# Mutating a nanobody against a Bacteroidota NAD(P)-binding domain-containing protein

An arginine on a helix, ringed by acidic side chains from the binder, was the landmark of this site. It belonged to the target, an NAD(P)-binding domain-containing protein from Bacteroidota, and the binder was a nanobody. Every structure and every change in binding described here was computed, and none was measured.

Target sequence: MRAVIIGGSGATGKALVQYLLNSVDFTEIVLLLRREVFPAHPKLKQIIVDFGKLQDVERLIYGDLAISCLGTTRKDAGSKDAQWKIDHDLNLHFAALAKKNGIPVFVLLSAVNADAGSRIFYNRMKGSLEQHIKALDFSRLIIVQPGGLIRPDTDRAGEKLAIGALRIFNRIGLLRSYEALTVDRVALAMLRSVSRCREKINVISVSDIKDLSE

Starting nanobody: QVQLQESGGGLVQAGGSLKLSCTASGLDEDILALGWFRQIARKKREFVASIDRQNGRTNYLDSVKGRFIISRDDAKNTLYLQMNSLKPEDTAVYYCAALDPPNGVVDVSSAEYWGQGTQVTVSS

Predicted complex (target, then binder):
């Protein structure tokens, strides 16, 4: 398969790229990046792009799979409006080009609580993006919604132990790499969802991520 | 303006317990989560625990799961970290943080605001 990826320099994107490079199912991995961030690899093409002119690289956005790991924070973007232009507008533009060029499968890294009707800006932004990408009508859409474990009651009661037992407490944490380990599970779930999630629209919850990444 | 103030640090024997508190003021509704980080001497700050402000979902560093419990009291605008079964390896400066995690992934870069830190020292 040929995969085209945006957001590959982010924490989850870097982990996903490593899994893709090691997969026999992928023969070409195309990253749209602001700068080169990976060592050379026979499968890997790192394309330096101006994301304000994403259409200039439209001809490279073709193949079997398009993946977005793109996301930023209000702090890094500078404002809510700037964050929307990245997390929503740029993501949607990439998906639209992928659809236009006949890519049949789209994988979106979204977030838990995504809801287009939310009062919370971030949740509304992610929910709006999900709705707009659904409207593009990909043959298969996979929406991955990572987040922390749900804790219905965080008071001092014994329910804290039940929640603690549900977390991945038997995993040996490499403390200095804990973010990469969490990110590795999301990335692995994204990879495995391509082969295992065969519906037209697939929403991968936190519990599905855990199942896919075991 | 967002202000975070930690308290409750100190010296404790291995196997003991300590409860950290963080009072937060000025949080807007777009701060998605609250969390605890720690800085072990001569190392980078690392994630310890977080709690989602909307739904109460928690996430923990693997090495503290089952020993540490994050919680909050919305009426007091206070975040807590109950630390049980403390080990010398838990010795660090602990920081409260207000988080805006991209795609739900929590790390140092998702912290928009930081407290000043409180020292926890675990003696063997």
């Amino acid at each position: 398969m040929r995969a085209v990826i945006i957001g590959g320099s982010g924490a989850t994107g870097k982990a996903l790229v490593q899994y893709l490079l090691n997969s026999v199912d992928f023969t070409e991995i195309v990253l749209l990046l602001r700068r080169e961030v990976f060592p050379a690899h026979p499968k890997l093409k790192q394309i330096i792009v101006d994301f304000g002119k994403l259409q200039d690289v439209e001809r490279l956005i073709y193949g079997d799979l398009a993946i977005s790991c793109l996301g930023t924070t209000r702090k890094d973007a500078g404002s809510k409006d700037a964050q929307w232009k990245i997390d929503h507008d740029l993501n949607l533009h990439f998906a639209a080009l992928a659809k236009k060029n006949g890519i049949p499968v789209f994988v979106l890294l979204s977030a838990v609580n995504a809801d287009a009707g939310s009062r919370i800006f971030y949740n509304r932004m992610k929910g709006s993006l999900e709705q707009h990408i659904k409207a593009l009508d990909f043959s298969r859409l996979i929406i991955v919604q990572p987040g922390g474990l749900i804790r219905p009651d965080t008071d001092r009661a014994g329910e804290k132990l039940a929640i603690g037992a549900l977390r991945i407490f038997n995993r040996i944490g490499l403390l200095r790499s804990y973010e990469a380990l969490t990110v590795d599970r999301v990335a692995l779930a994204m990879l495995r969802s391509v082969s295992r999630c065969r519906e037209k629209i697939n929403v991968i919850s936190v519990s599905d991520i855990k199942d896919l990444s075991e | 303006q967002v202000q975070l103030q930690e308290s409750g640090g100190g010296l404790v024997q291995a196997g003991g317990s300590l409860k950290l508190s963080c009072t937060a003021s000025g949080l807007d509704e777009d701060i998605l989560a609250l969390g605890w980080f720690r800085q072990i001497a001569r190392k980078k700050r690392e994630f310890v625990a977080s709690i989602d402000r909307q739904n109460g979902r928690t996430n923990y560093l693997d090495s503290v799961k089952g020993r540490f419990i994050i919680s909050r009291d919305d009426a007091k605008n206070t975040l807590y970290l109950q630390m049980n079964s403390l080990k010398p390896e838990d010795t660090a400066v602990y920081y409260c943080a207000a988080l805006d995690p991209p795609n739900g992934v929590v790390d140092v870069s998702s912290a928009e605001y930081w407290g000043q830190g409180t020292q926890v020292t675990v003696s063997s």

Residues are numbered sequentially along each chain, not by an antibody scheme, and all mutations were in the binder. The landmark, target R74, initially formed salt bridges with binder D28 and D30 in CDR1 and E112 in CDR3. CDR2 hydrogen-bonded to target N113 and N123, while the framework rested against target Y178. Each round mutated the current lead, the best design up to that point.

## Round 1: D to Y at position 28, I to F at position 51

Binder D28 paired with target R74, while I51 in CDR2 had no stable contact with the target. Predicted binding was much weaker, and the starting design remained the current lead. The variant could not be placed reliably. Losing the salt bridge may have hurt, although the phenylalanine could also have disturbed the nanobody itself.

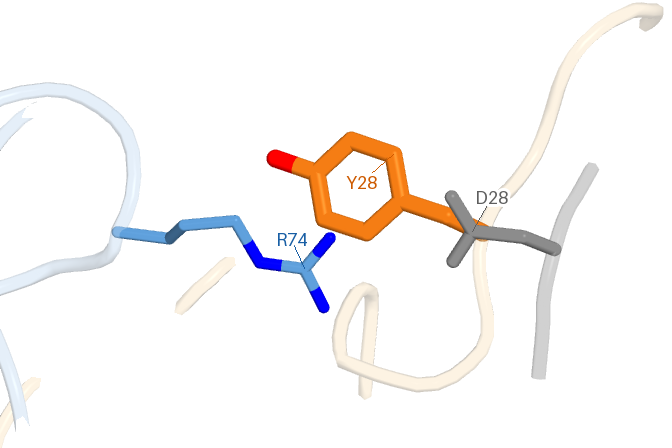
D to Y at position 28 beside target R74, with the old side chain gray, the new one orange and the target blue. Each close-up shows one of several predicted models, with close polar atoms joined by dashes; the text goes by what most predictions agree on, which may be fewer bonds.

## Round 2: L to F at position 32, G to L at position 56

In CDR1, L32 lay against target Y122, and in CDR2, G56 grazed target R151. The variant was predicted to bind far more weakly and was dropped. No dependable binding arrangement emerged. Both mutations added bulk, and replacing glycine also restricts the backbone, so either could have spoiled the fit.

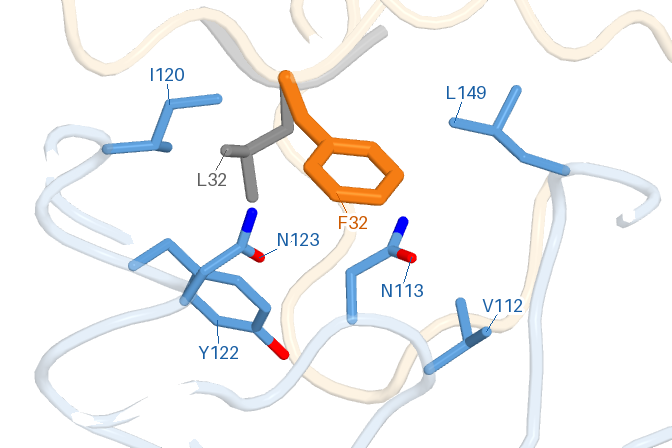
L to F at position 32, with target I120, Y122 and N123 among the surrounding residues.

## Round 3: N to D at position 55, V to L at position 106

N55 in CDR2 hydrogen-bonded to target N113, and V106 in CDR3 only brushed target Y178. Predicted binding was stronger, and this variant became the current lead.

The nanobody shifted on the target. D55 kept the hydrogen bond, while L106 settled against target G148 and L149 and bonded backbone to backbone with the latter. Binder F47 gained packing with target I150, L61 left target Y178, and N103 traded hydrogen bonds to target L109 and S110 for ones to C69 and K126. The leucine's closer fit plausibly helped, but neither mutation was tested alone.

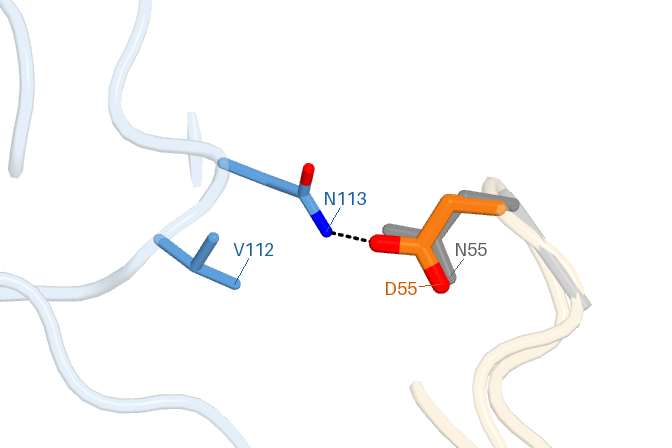
N to D at position 55 near target V112 and N113, with the earlier binder laid onto the variant's pose.

## Round 4: R to I at position 57

R57 in CDR2 made only glancing contact with target V112 and V206. Replacing it weakened predicted binding greatly, so arginine stayed. I57 found no steady partner, and the nanobody moved: binder Q54 and N59 lost their packing with target N113 and G148, respectively, while V105 reached target L149. The arginine may have helped position CDR2, but its own contacts did not explain so large a loss.

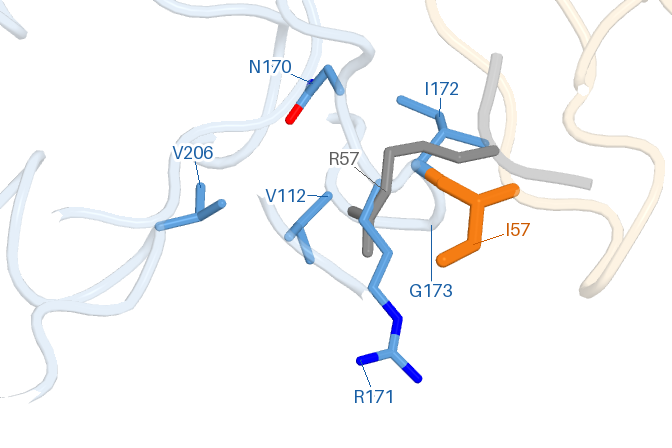
R to I at position 57, with target V112, V206 and the stretch from N170 to G173.

## Round 5: E to P at position 29, N to R at position 59

E29 in CDR1 formed a salt bridge with target R119, and N59 in CDR2 sat against target G148. Much weaker predicted binding left the current lead in place. The modelled complex was too uncertain to read. Proline removed a charge and may have distorted CDR1, while arginine may have been too long for the space beside the target loop.

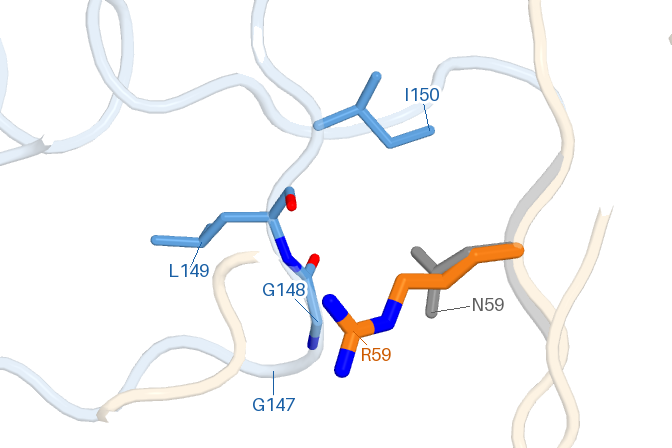
N to R at position 59 beside target G147 to I150, with the variant laid onto the earlier design's pose.

## Round 6: I to T at position 31, A to V at position 111

I31 in CDR1 lightly touched target R74, and the backbone of A111 in CDR3 hydrogen-bonded to target K75. This design was predicted to bind more tightly, and both mutations were carried forward.

T31 and V111 merely brushed those same partners. Elsewhere, binder D30 gained packing against target F121, and N103 returned to the backbone of target L109 and S110, releasing C69 and K126. The benefit may have come indirectly, through loop shape, and could not be assigned to either mutation.

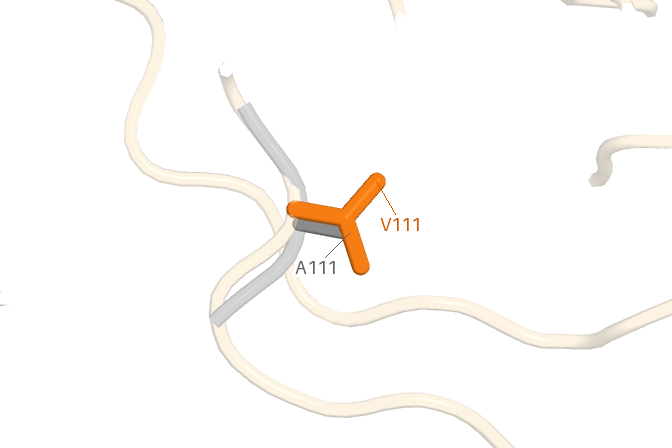
A to V at position 111, with no target residue near enough to be drawn.

## Round 7: E to Q at position 29, V to S at position 105

By now binder E29 only skimmed target R119 and I120, while V105 in CDR3 packed against target A11. Predicted binding became much weaker, and the pair was discarded. Q29 rested on target I120, but S105 made only faint contact with target A11, L149 and V183. A small polar side chain probably suited those nonpolar neighbours poorly, though the lost charge at position 29 could also have mattered.

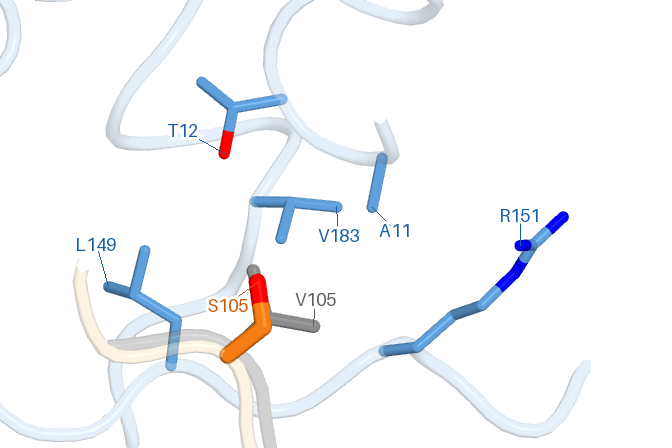
V to S at position 105 among target A11, T12, L149, R151 and V183.

## Round 8: D to K at position 100, L to M at position 106

In CDR3, D100 lay against target T73 and hydrogen-bonded to the backbone of R74, while binder L106 held target G148 and L149. The result was far weaker predicted binding, and neither mutation was kept. No trustworthy placement was found. Lysine may have been repelled by target R74 and K75, or flexible methionine may have fitted less well than leucine.

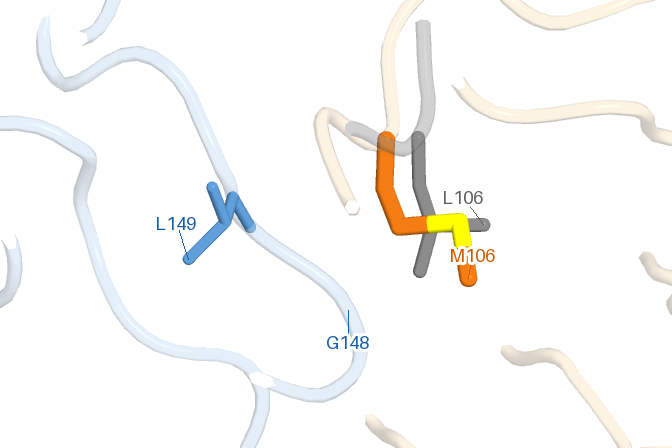
L to M at position 106 beside target G148 and L149.

## Round 9: T to R at position 31

Binder T31 sat at the edge of contact with target R74. With arginine there, the nanobody was predicted to bind much more weakly, so threonine was retained. R31 put a positive charge close to that of target R74, making repulsion the likely cause. Binder L32 also slid from target Y122 to I120, and P102 lost target T72. A salt bridge gained between binder D30 and target R74 apparently did not compensate.

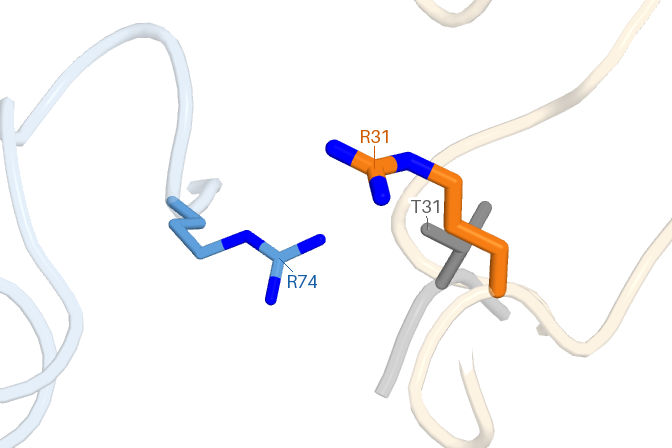
T to R at position 31 next to target R74.

## Round 10: D to E at position 30, N to Y at position 103

Binder D30 formed a salt bridge with target K80 and bonded to the backbone of F121, packing against both. N103 in CDR3 hydrogen-bonded to the backbone of target L109 and S110 and, through its own backbone, to Y122. Predicted binding weakened sharply, and the current lead stood.

The nanobody shifted, and binder V105 left target A11. E30 preserved the aspartate's contacts, whereas Y103 kept only the bond to target Y122. This pointed to the tyrosine, probably too large for the asparagine's polar niche, although it was not tested separately.

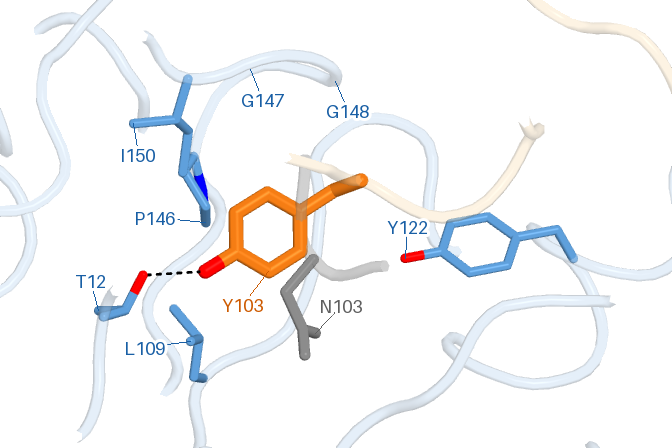
N to Y at position 103, with target T12, L109, Y122 and P146 among its neighbours.

## Round 11: D to S at position 52

D52 in CDR2 just reached target N113. Predicted binding was essentially unchanged, and the mutation was not adopted. S52 had no lasting target contact, and binder D30 lost its packing with target F121. The aspartate at position 52 seemed to contribute little.

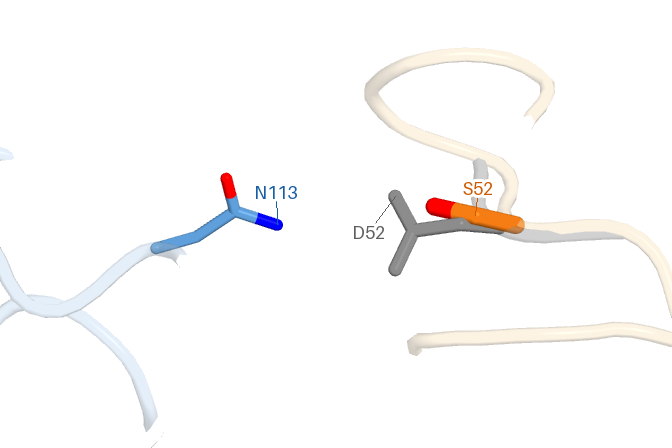
D to S at position 52 near target N113.

## Round 12: D to N at position 100

Binder D100 still packed against target T73 and bonded to the backbone of R74. Asparagine gave stronger predicted binding and joined the current lead.

N100 touched those residues only lightly, while binder Q54 gained packing with target I120. The contacts did not clearly explain the gain. One possibility is that a neutral amide costs less to remove from water than a charged group, which would also fit the result with lysine in round 8.

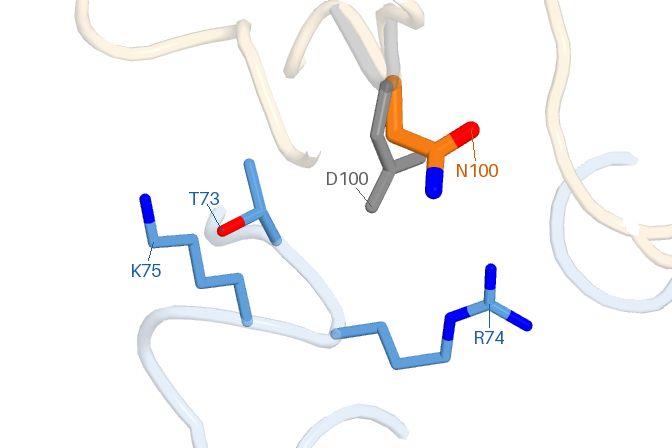
D to N at position 100 beside target T73, R74 and K75.

## Round 13: T to F at position 31, R to D at position 57

Binder T31 and R57 had marginal contacts with target R74 and V112, respectively. The variant was predicted to bind more weakly and was set aside. F31 still only grazed target R74, and D57 had no steady partner. Framework K43 also came near the like-charged target R156. The loss was consistent with round 4, which also removed binder R57, but the phenylalanine may have shared responsibility.

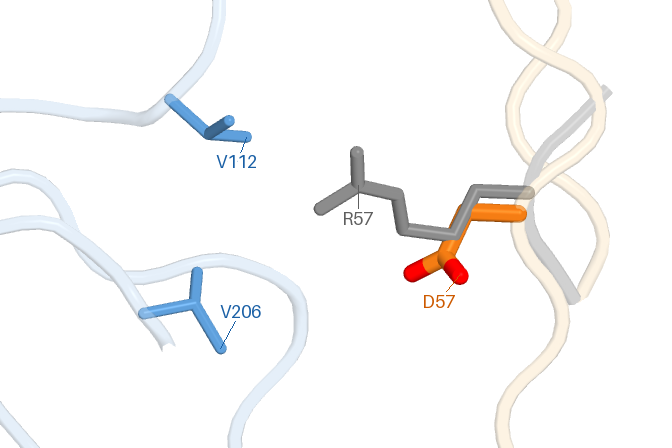
R to D at position 57, with target V112 and V206.

## Round 14: D to L at position 28, D to A at position 107

Both binder aspartates formed salt bridges, D28 with target R74 and D107, in CDR3, with target R151. Without them predicted binding was far weaker, so both stayed. The variant had no convincing position on the target. Nonpolar side chains cannot pair with arginine's charge, which probably mattered at one or both sites.

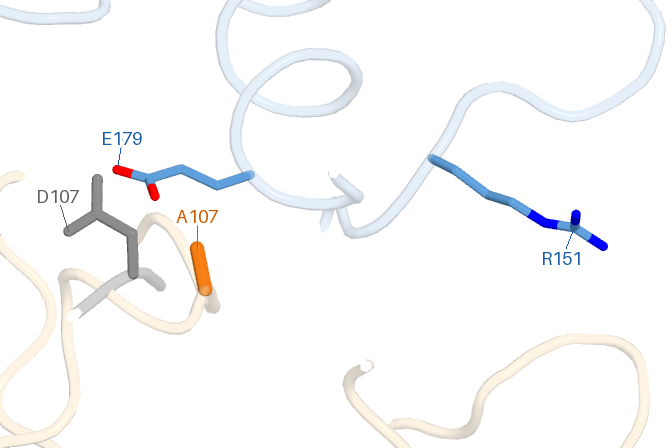
D to A at position 107 near target R151 and E179.

## Round 15: D to S at position 28, D to K at position 30

Binder D28 paired with target R74, while D30 paired with target K80 and also held F121. Predicted binding fell steeply, and the current lead was unchanged. The complex could not be modelled with confidence. Removing one negative charge and reversing another probably set CDR1 against this basic patch.

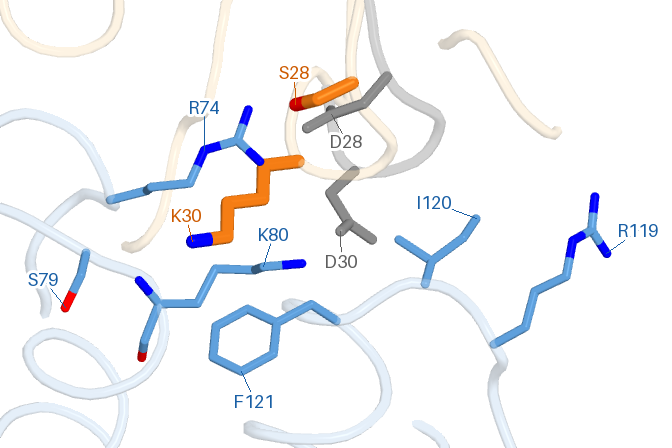
D to K at position 30 and D to S at position 28 near target R74, K80, R119 and F121, with the variant laid onto the earlier design's pose.

## Round 16: N to D at position 59, G to S at position 104

Binder N59 rested on target G148, and G104 in CDR3 bonded backbone to backbone with target L149. Predicted binding was weaker, and the pair was not kept. Both contacts survived, and S104 added packing against target P146 and G147 and a hydrogen bond to the P146 backbone. The contacts therefore did not explain the loss. Partly burying a charge at position 59 or straining the loop at position 104 might have outweighed them.

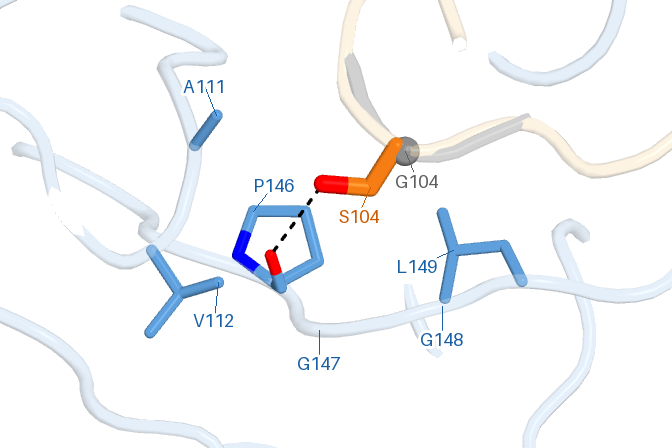
G to S at position 104 beside target A111, V112 and P146 to L149.

## The resulting design

The best design was the one from round 12: QVQLQESGGGLVQAGGSLKLSCTASGLDEDTLALGWFRQIARKKREFVASIDRQDGRTNYLDSVKGRFIISRDDAKNTLYLQMNSLKPEDTAVYYCAALNPPNGVLDVSSVEYWGQGTQVTVSS

It carried I to T at position 31, N to D at position 55, D to N at position 100, V to L at position 106 and A to V at position 111. It was predicted to bind far more tightly than the starting nanobody, with a confidently modelled interface.

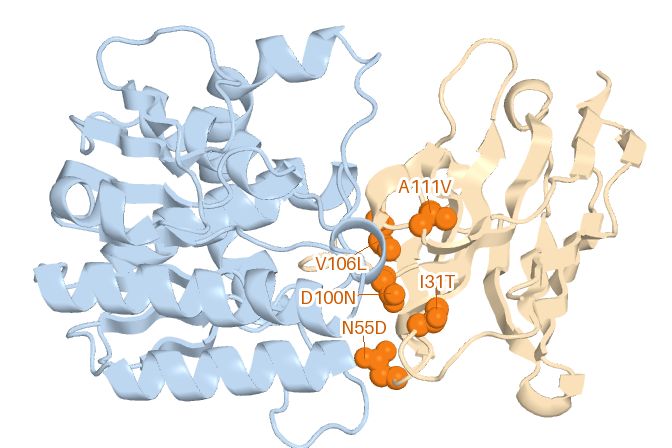
The whole final complex, with the target pale blue, the binder pale orange and the side chains that differ from the start as orange spheres.

## What this target wants from a binder

The predictions favored acidic side chains facing the target's basic ones: binder D28 and E112 at target R74, E29 at R119, D30 at K80 and D107 at R151. Most support came from paired mutations, and E112 was never varied. Acid was not preferred everywhere, since neutral asparagine did better at position 100.

In CDR3 they favored a compact polar residue at position 103, glycine at 104 and aliphatic side chains at 105 and 106. These last two met target A11 and the G148–L149 loop, with the binder backbone bonded to target L149. Binder L32 on target Y122, and polar CDR2 residues at target N113, N123 and G148, extended the interface. Binder R57 was preferred despite its sparse contacts.

The predictions argued against positive charge near target R74 and, less directly, against bulky residues at positions 32, 56, 59 and 103 or serine at 105. They also did not reliably reward a variant simply for making more contacts.